# Shaping a minibinder for a Prochlorococcus TIR domain

The target, a TIR domain from Prochlorococcus: MNSTNDFWLIDSNFVGVMRFYKDRDNSDKSIDYMFIEEGIIMGIHGENPPLMKTRKKIVIEEARLLWQKLLNEGWQKTNKKW

The starting minibinder, 67 residues long: MSEEERLKALIEEYKKAIIKQEKKIRDYMGENGSEMVPELEALIRKLEALLKTFMDLKAQLKAVQAQ

Folding the sequences together gives this model.
Amino acid sequence: MNSTNDFWLIDSNFVGVMRFYKDRDNSDKSIDYMFIEEGIIMGIHGENPPLMKTRKKIVIEEARLLWQKLLNEGWQKTNKKW
Amino acid sequence: MSEEERLKALIEEYKKAIIKQEKKIRDYMGENGSEMVPELEALIRKLEALLKTFMDLKAQLKAVQAQ
Repeated sequence: MNSTNDFWLIDSNFVGVMRFYKDRDNSDKSIDYMFIEEGIIMGIHGENPPLMKTRKKIVIEEARLLWQKLLNEGWQKTNKKW
Repeated sequence: MSEEERLKALIEEYKKAIIKQEKKIRDYMGENGSEMVPELEALIRKLEALLKTFMDLKAQLKAVQAQ
């Protein structure tokens, strides 16, 4: 039953969130893509599903670079609280 | 009224405003769909501003309580 590959970051203000998950629609298996969704928390403790504002698709190598860049900027790994 | 009491009152007011704004967004999306049009973007921007102020007030209260 563990089918989720979602990875979450939250910003230093604990308001903004980002979701990284692999694109499993692969018409070309030589290229792996990630979806990156940006949103904001819902509930004052983040207890409701976040409201996702944007979604983009990038190659997985670029997603790894973005992840590290965000960590360097003060974003933190977080678990899904909803 | 102490600074601590003032901050606690403001935090409570912002908590109420956030709950109300979240309901407003949920109601809007239930009636109009989740497409990111300017009206929905404005509602979300208002929620984001309320959340940022709420988090700042909580940090201020924590600093006052550490004294």

The site on the target combines strand residues (Gly16, Ile40 and Leu51 to Lys53) with loop residues (Asp11, Asn13 to Val15 and Ile41 to Ile44). The binder meets this largely hydrophobic surface with two helices and the loop between them.

All structures and binding effects here come from computation, not experiment. Each mutant is ranked against the parent sequence, meaning the best design so far.

## The edge near target Leu51 and Lys53

Binder Glu41, in helix 2, has no stable contact with the target. Is it true or false that E41L would favor binding?

True: predicted binding improves, and E41L joins the parent sequence. Leu41 makes no lasting contact in this mutant either, so the contacts do not explain the gain.

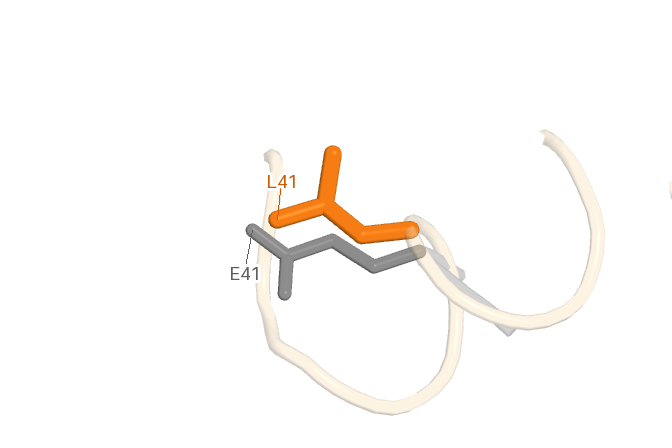
E41L, with the old side chain gray and the new one orange; target residues, blue in other close-ups, are too distant to be drawn. Each close-up shows one of several predicted models, with close polar atoms joined by dashes; the discussion ignores those that don't recur across predictions.

Binder Ile44, in helix 2, rests against target Leu51 and Lys53. Is I44V predicted to strengthen or weaken binding?

Neither; predicted binding stays about the same, and the parent sequence keeps Ile44. Valine holds both contacts and adds target Ile40, while binder Glu48 forms a salt bridge with target Lys53. A smaller branched hydrophobic residue seems adequate here.

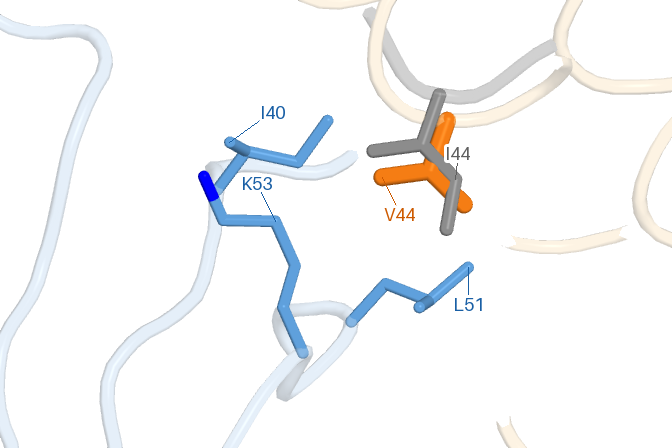
I44V beside target Ile40, Leu51 and Lys53.

Met36, in the binder's loop, lies against target Lys53. Does M36F reduce how well the binder holds on?

Yes, the predicted hold is greatly reduced, and no reliable bound arrangement emerges. A rigid ring may fit poorly where flexible methionine can follow the lysine side chain.

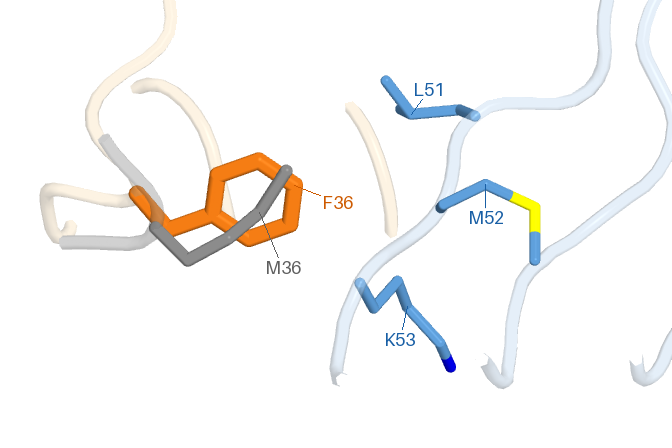
M36F beside target Leu51, Met52 and Lys53.

Is it true or false that M36A, which trims that same methionine on target Lys53 to a methyl group, would favor binding?

False; it is predicted to disfavor binding strongly. The binder again cannot be placed with confidence, which suggests that avoiding bulk is not enough and that methionine's reach matters.

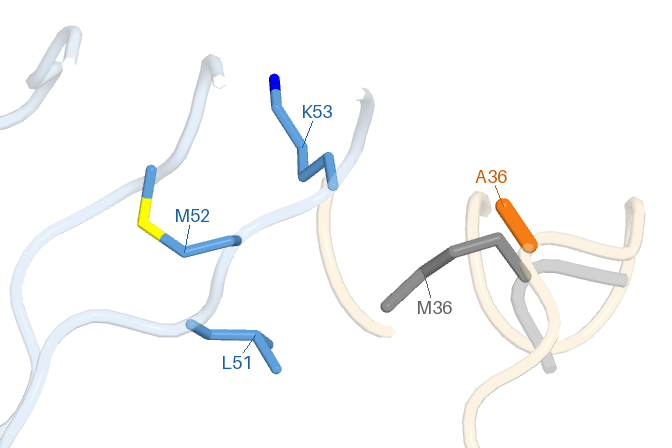
M36A with target Leu51, Met52 and Lys53.

Binder Ile25, in helix 1, only grazes target Leu51. Is I25F expected to strengthen or weaken binding?

It is expected to weaken it. Phe25 lies against target Met42 and Leu51, binder Leu47 also reaches Met42, and binder Glu48 pairs with target Lys53. These added contacts do not account for the loss, though the ring may strain the fit.

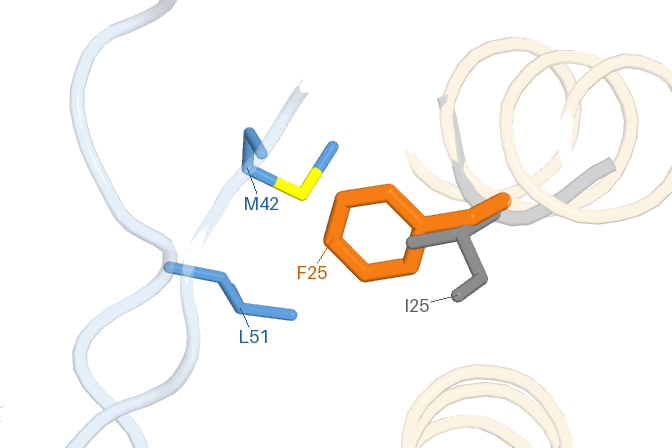
I25F beside target Met42 and Leu51.

## From the target's Ile41–Ile44 loop to its strands

Binder Phe54, in helix 2, sits against target Ile44. Does F54N loosen the binder's hold?

Yes, the computed hold is far weaker, with no dependable pose. Small, polar asparagine is probably a poor substitute for a ring covering a hydrophobic side chain.

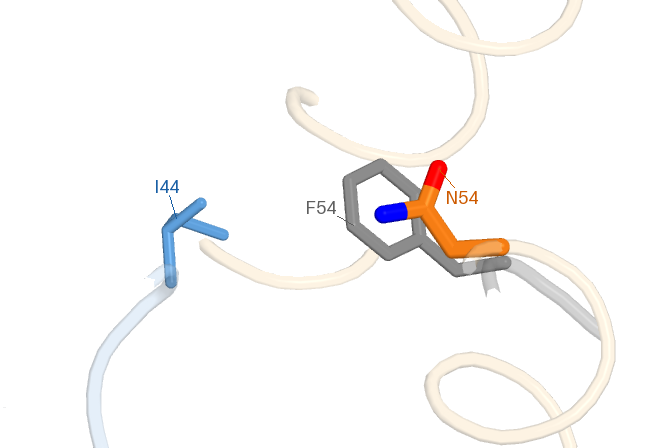
F54N beside target Ile44.

I44Q puts an amide where binder Ile44 meets target Leu51 and Lys53. Would this replacement favor binding?

No, predicted binding falls sharply, and the binder's placement becomes uncertain. Since valine is tolerated, the position appears to need a compact nonpolar side chain. Burying an amide without hydrogen-bond partners is generally costly.

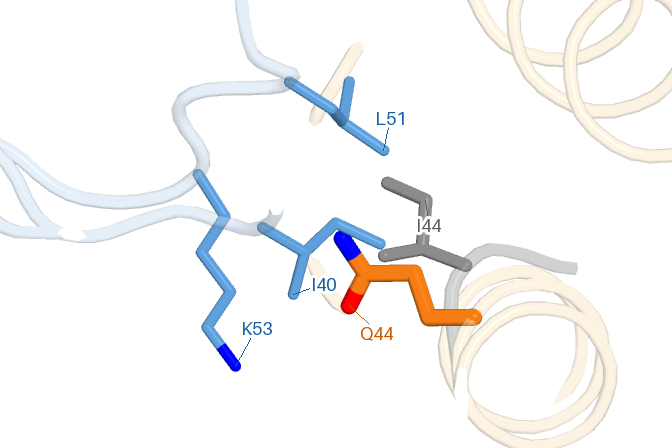
I44Q with target Ile40, Leu51 and Lys53.

Binder Glu22, in helix 1, leans on target Met42 and hydrogen-bonds to the backbone of target Gly43. Is E22Y predicted to strengthen or weaken binding?

It is predicted to weaken it greatly, leaving no trustworthy model of the complex. Tyrosine is probably too bulky to approach the backbone as glutamate does.

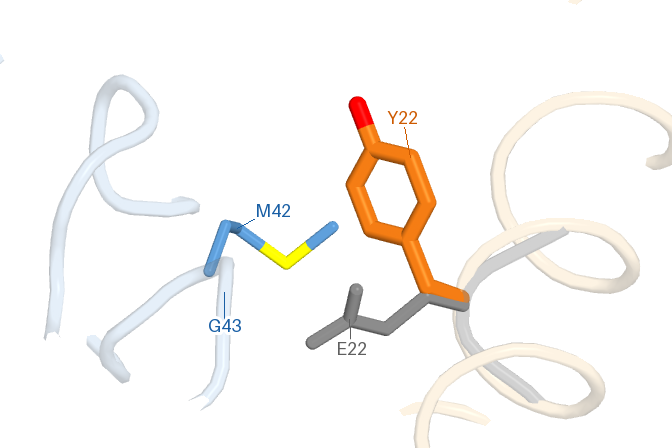
E22Y laid onto the earlier design's pose, with target Met42 and Gly43.

E22D shortens that glutamate at target Met42 and Gly43 by one carbon. Does it reduce the binder's hold?

Yes, the modelled hold is reduced. Asp22 keeps both the packing and the backbone hydrogen bond, so the contacts alone give no explanation. The shorter side chain may make them with poorer geometry.

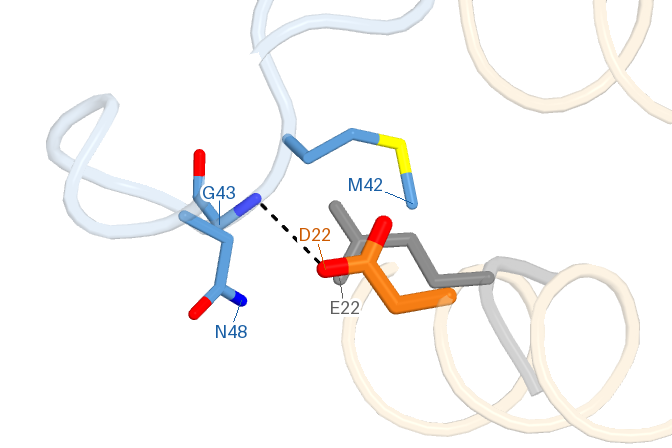
E22D beside target Met42, Gly43 and Asn48.

Back in the binder's loop, M36P replaces the methionine lying on target Lys53. Is it true or false that this would favor binding?

False; it is expected to disfavor binding. Pro36 only brushes Lys53, although binder Ile25 settles onto target Leu51 and binder Glu48 pairs with Lys53. Like alanine and phenylalanine, proline apparently cannot stand in for a long, flexible side chain.

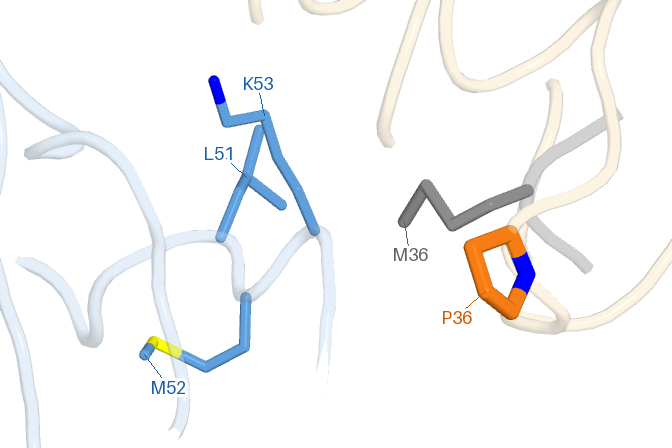
M36P beside target Leu51, Met52 and Lys53.

E22Q removes the charge from binder Glu22, which contacts target Met42 and the Gly43 backbone. Should this strengthen or weaken binding?

It is predicted to weaken it. Gln22 retains both interactions and also presses against Gly43, so no lost contact explains the result. Taken with E22D and E22Y, it suggests that glutamate's length and charge both matter.

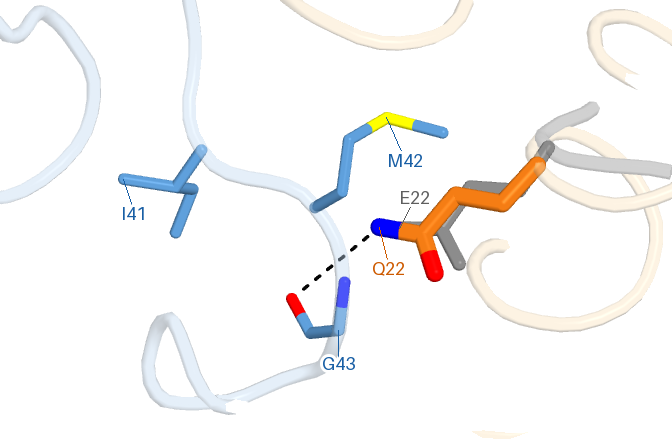
E22Q with target Ile41, Met42 and Gly43.

## The middle of helix 2

Binder Lys52 makes only glancing contact with target Asn13 and Val15. Does K52R reduce how well the binder holds on?

No, the predicted hold becomes much firmer, and K52R is carried forward with E41L. Arg52 forms a salt bridge with target Asp11 and rests on Val15, while binder Glu48 pairs with target Lys53. Arginine's longer reach and broad charged tip probably let it engage Asp11 where lysine does not.

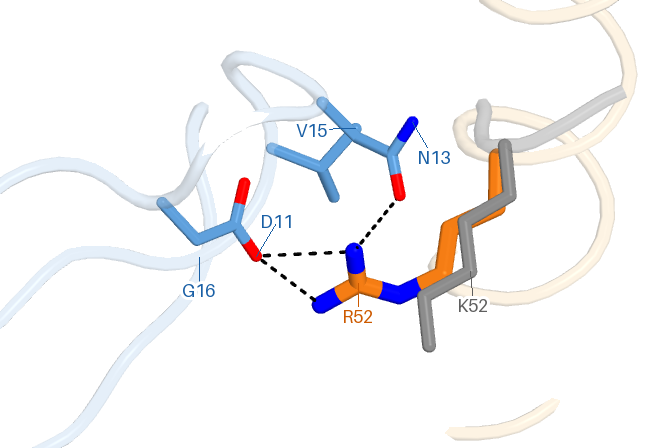
K52R beside target Asp11, Asn13, Val15 and Gly16.

Binder Arg52 now spans target Asp11 and Val15. Is it true or false that R52Y would favor binding?

False; computed binding is about unchanged, and arginine stays. Tyr52 hydrogen-bonds to Asp11 and lies against target Asn13 and Val15, while binder Ile44 loses a contact with target Ile40. A neutral hydrogen bond with broader packing can apparently replace the salt bridge.

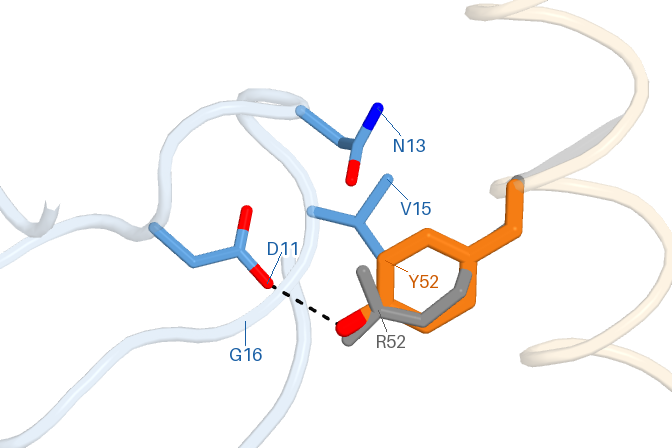
R52Y with target Asp11, Asn13, Val15 and Gly16.

Binder Glu48 rests on target Ile40 and forms a salt bridge with target Lys53. Is E48N predicted to strengthen or weaken binding?

It is predicted to weaken it severely, and the mutant has no well-defined pose. Shorter and uncharged, asparagine probably cannot serve both partners.

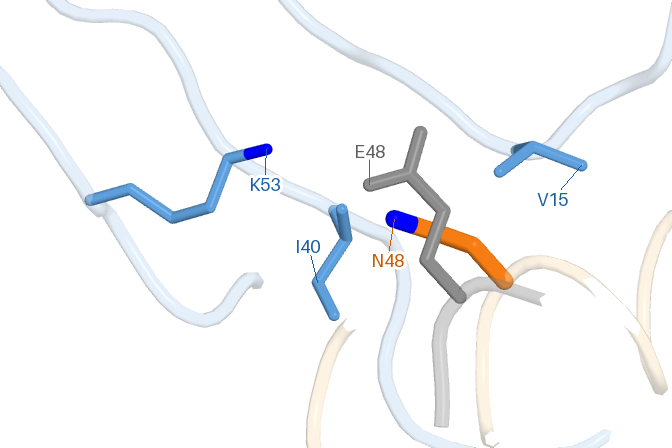
E48N beside target Val15, Ile40 and Lys53.

R52M puts a nonpolar chain in place of the binder arginine that engages target Asp11 and Val15. Does it loosen the hold?

Yes, the predicted hold is weaker. Met52 merely skims target Asn13 and Val15, and the bridge from binder Glu48 to target Lys53 is lost too. Length seems insufficient without a polar tip that reaches Asp11.

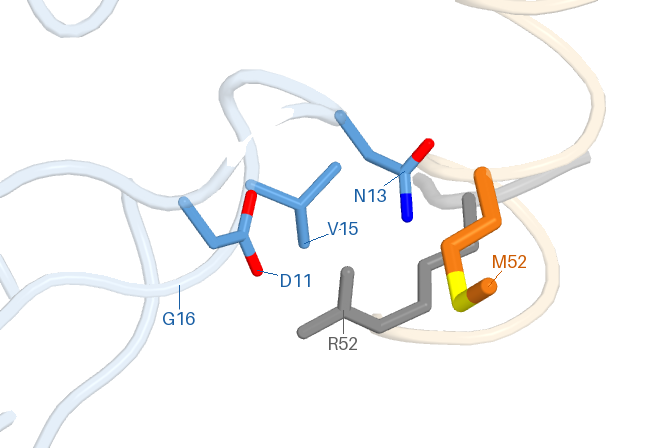
R52M beside target Asp11, Asn13, Val15 and Gly16.

E48T places a branched residue where binder Glu48 meets target Ile40 and Lys53. Would it favor binding?

No, it is expected to disfavor binding heavily, and no convincing complex emerges. Threonine, like asparagine, is short and neutral, which points to a need for reach, negative charge or both.

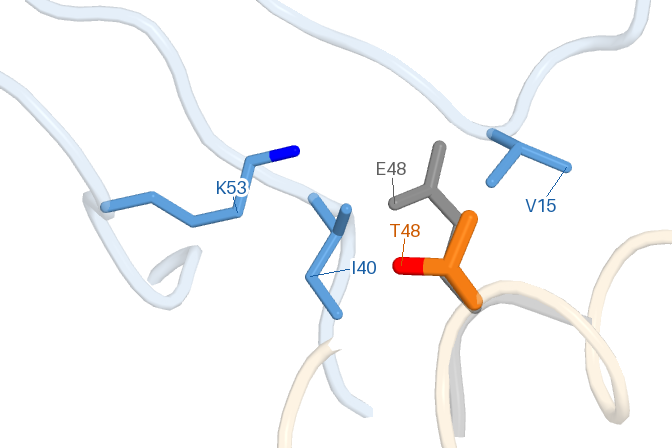
E48T with target Val15, Ile40 and Lys53.

Binder Arg45 has no persistent contact with the target. Is R45D predicted to strengthen or weaken binding?

It is predicted to strengthen it, and R45D enters the parent sequence. Asp45 forms a salt bridge with target Lys53. Reversing the charge probably adds attraction and may also relieve repulsion near that lysine.

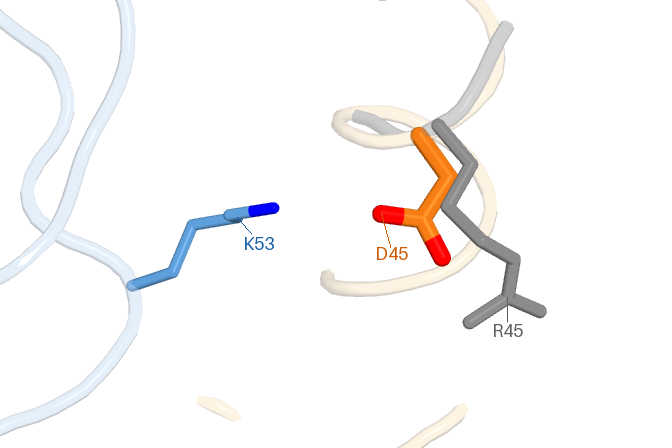
R45D beside target Lys53.

## Helix 1 at target Leu51

In the current parent sequence, binder Ile25 sits against target Leu51. Does I25K reduce the binder's hold?

Yes, the modelled hold is far weaker. Lys25 still meets Leu51, and binder Leu47 and Arg52 gain contacts with target Met42 and Asn13, respectively. However, binder Met36 leaves target Lys53, and binder Ile44 leaves target Ile40. A charge on this hydrophobic patch may be costly to bury and may shift the binder.

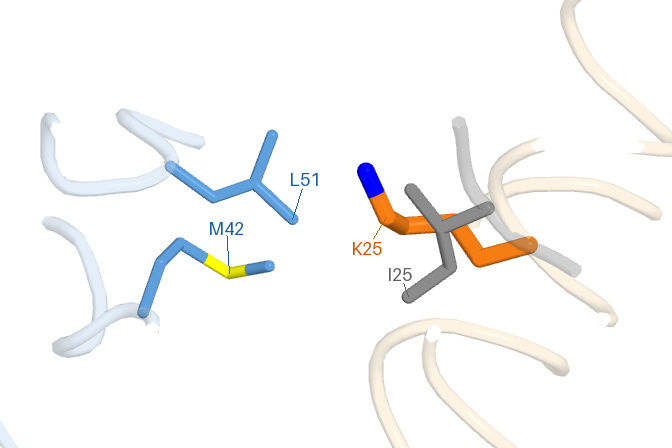
I25K beside target Met42 and Leu51.

## The whole interface

The best design of the series carries E41L, R45D and K52R. Its predicted binding ranks far above that of the start, and its interface is modelled with confidence.

Its sequence: MSEEERLKALIEEYKKAIIKQEKKIRDYMGENGSEMVPELLALIDKLEALLRTFMDLKAQLKAVQAQ

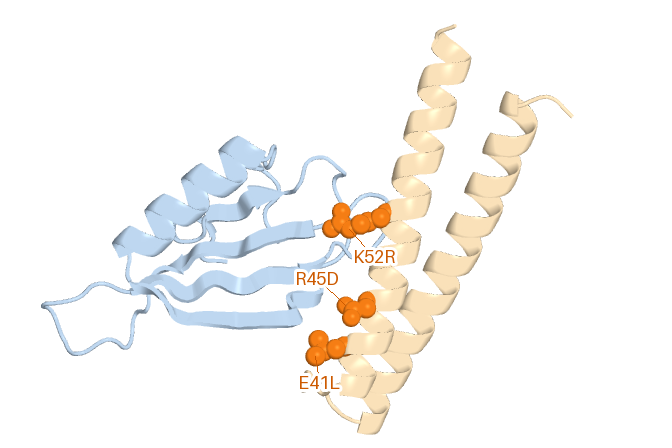
The final complex, with the target pale blue, the binder pale orange and the side chains changed by E41L, R45D and K52R as orange spheres.

What does this target want from a binder?

The predictions favor a hydrophobic center with well-fitted side chains. On the binder, that means Phe54 over target Ile44, isoleucine or valine at position 44 against the target's strands, Ile25 on target Leu51, and flexible Met36 along target Lys53. Leucine is preferred to glutamate at binder position 41 and also touches Lys53 in the final model. Binder Lys15, Ile18, Met29, Leu47, Leu51 and Met55 complete the packing, though no mutant tests them.

Around that center, the predictions favor polar groups that reach specific partners: binder Glu22 for the target's Gly43 backbone, binder Asp45 and Glu48 for target Lys53, and arginine or tyrosine at binder position 52 for target Asp11.

They disfavor asparagine at binder position 54, glutamine at 44, a positive charge or a ring at 25, and short or rigid residues at 36. They also weigh against shortening or neutralizing Glu22, putting a short neutral residue at 48, and leaving position 52 without a group that can bond to target Asp11.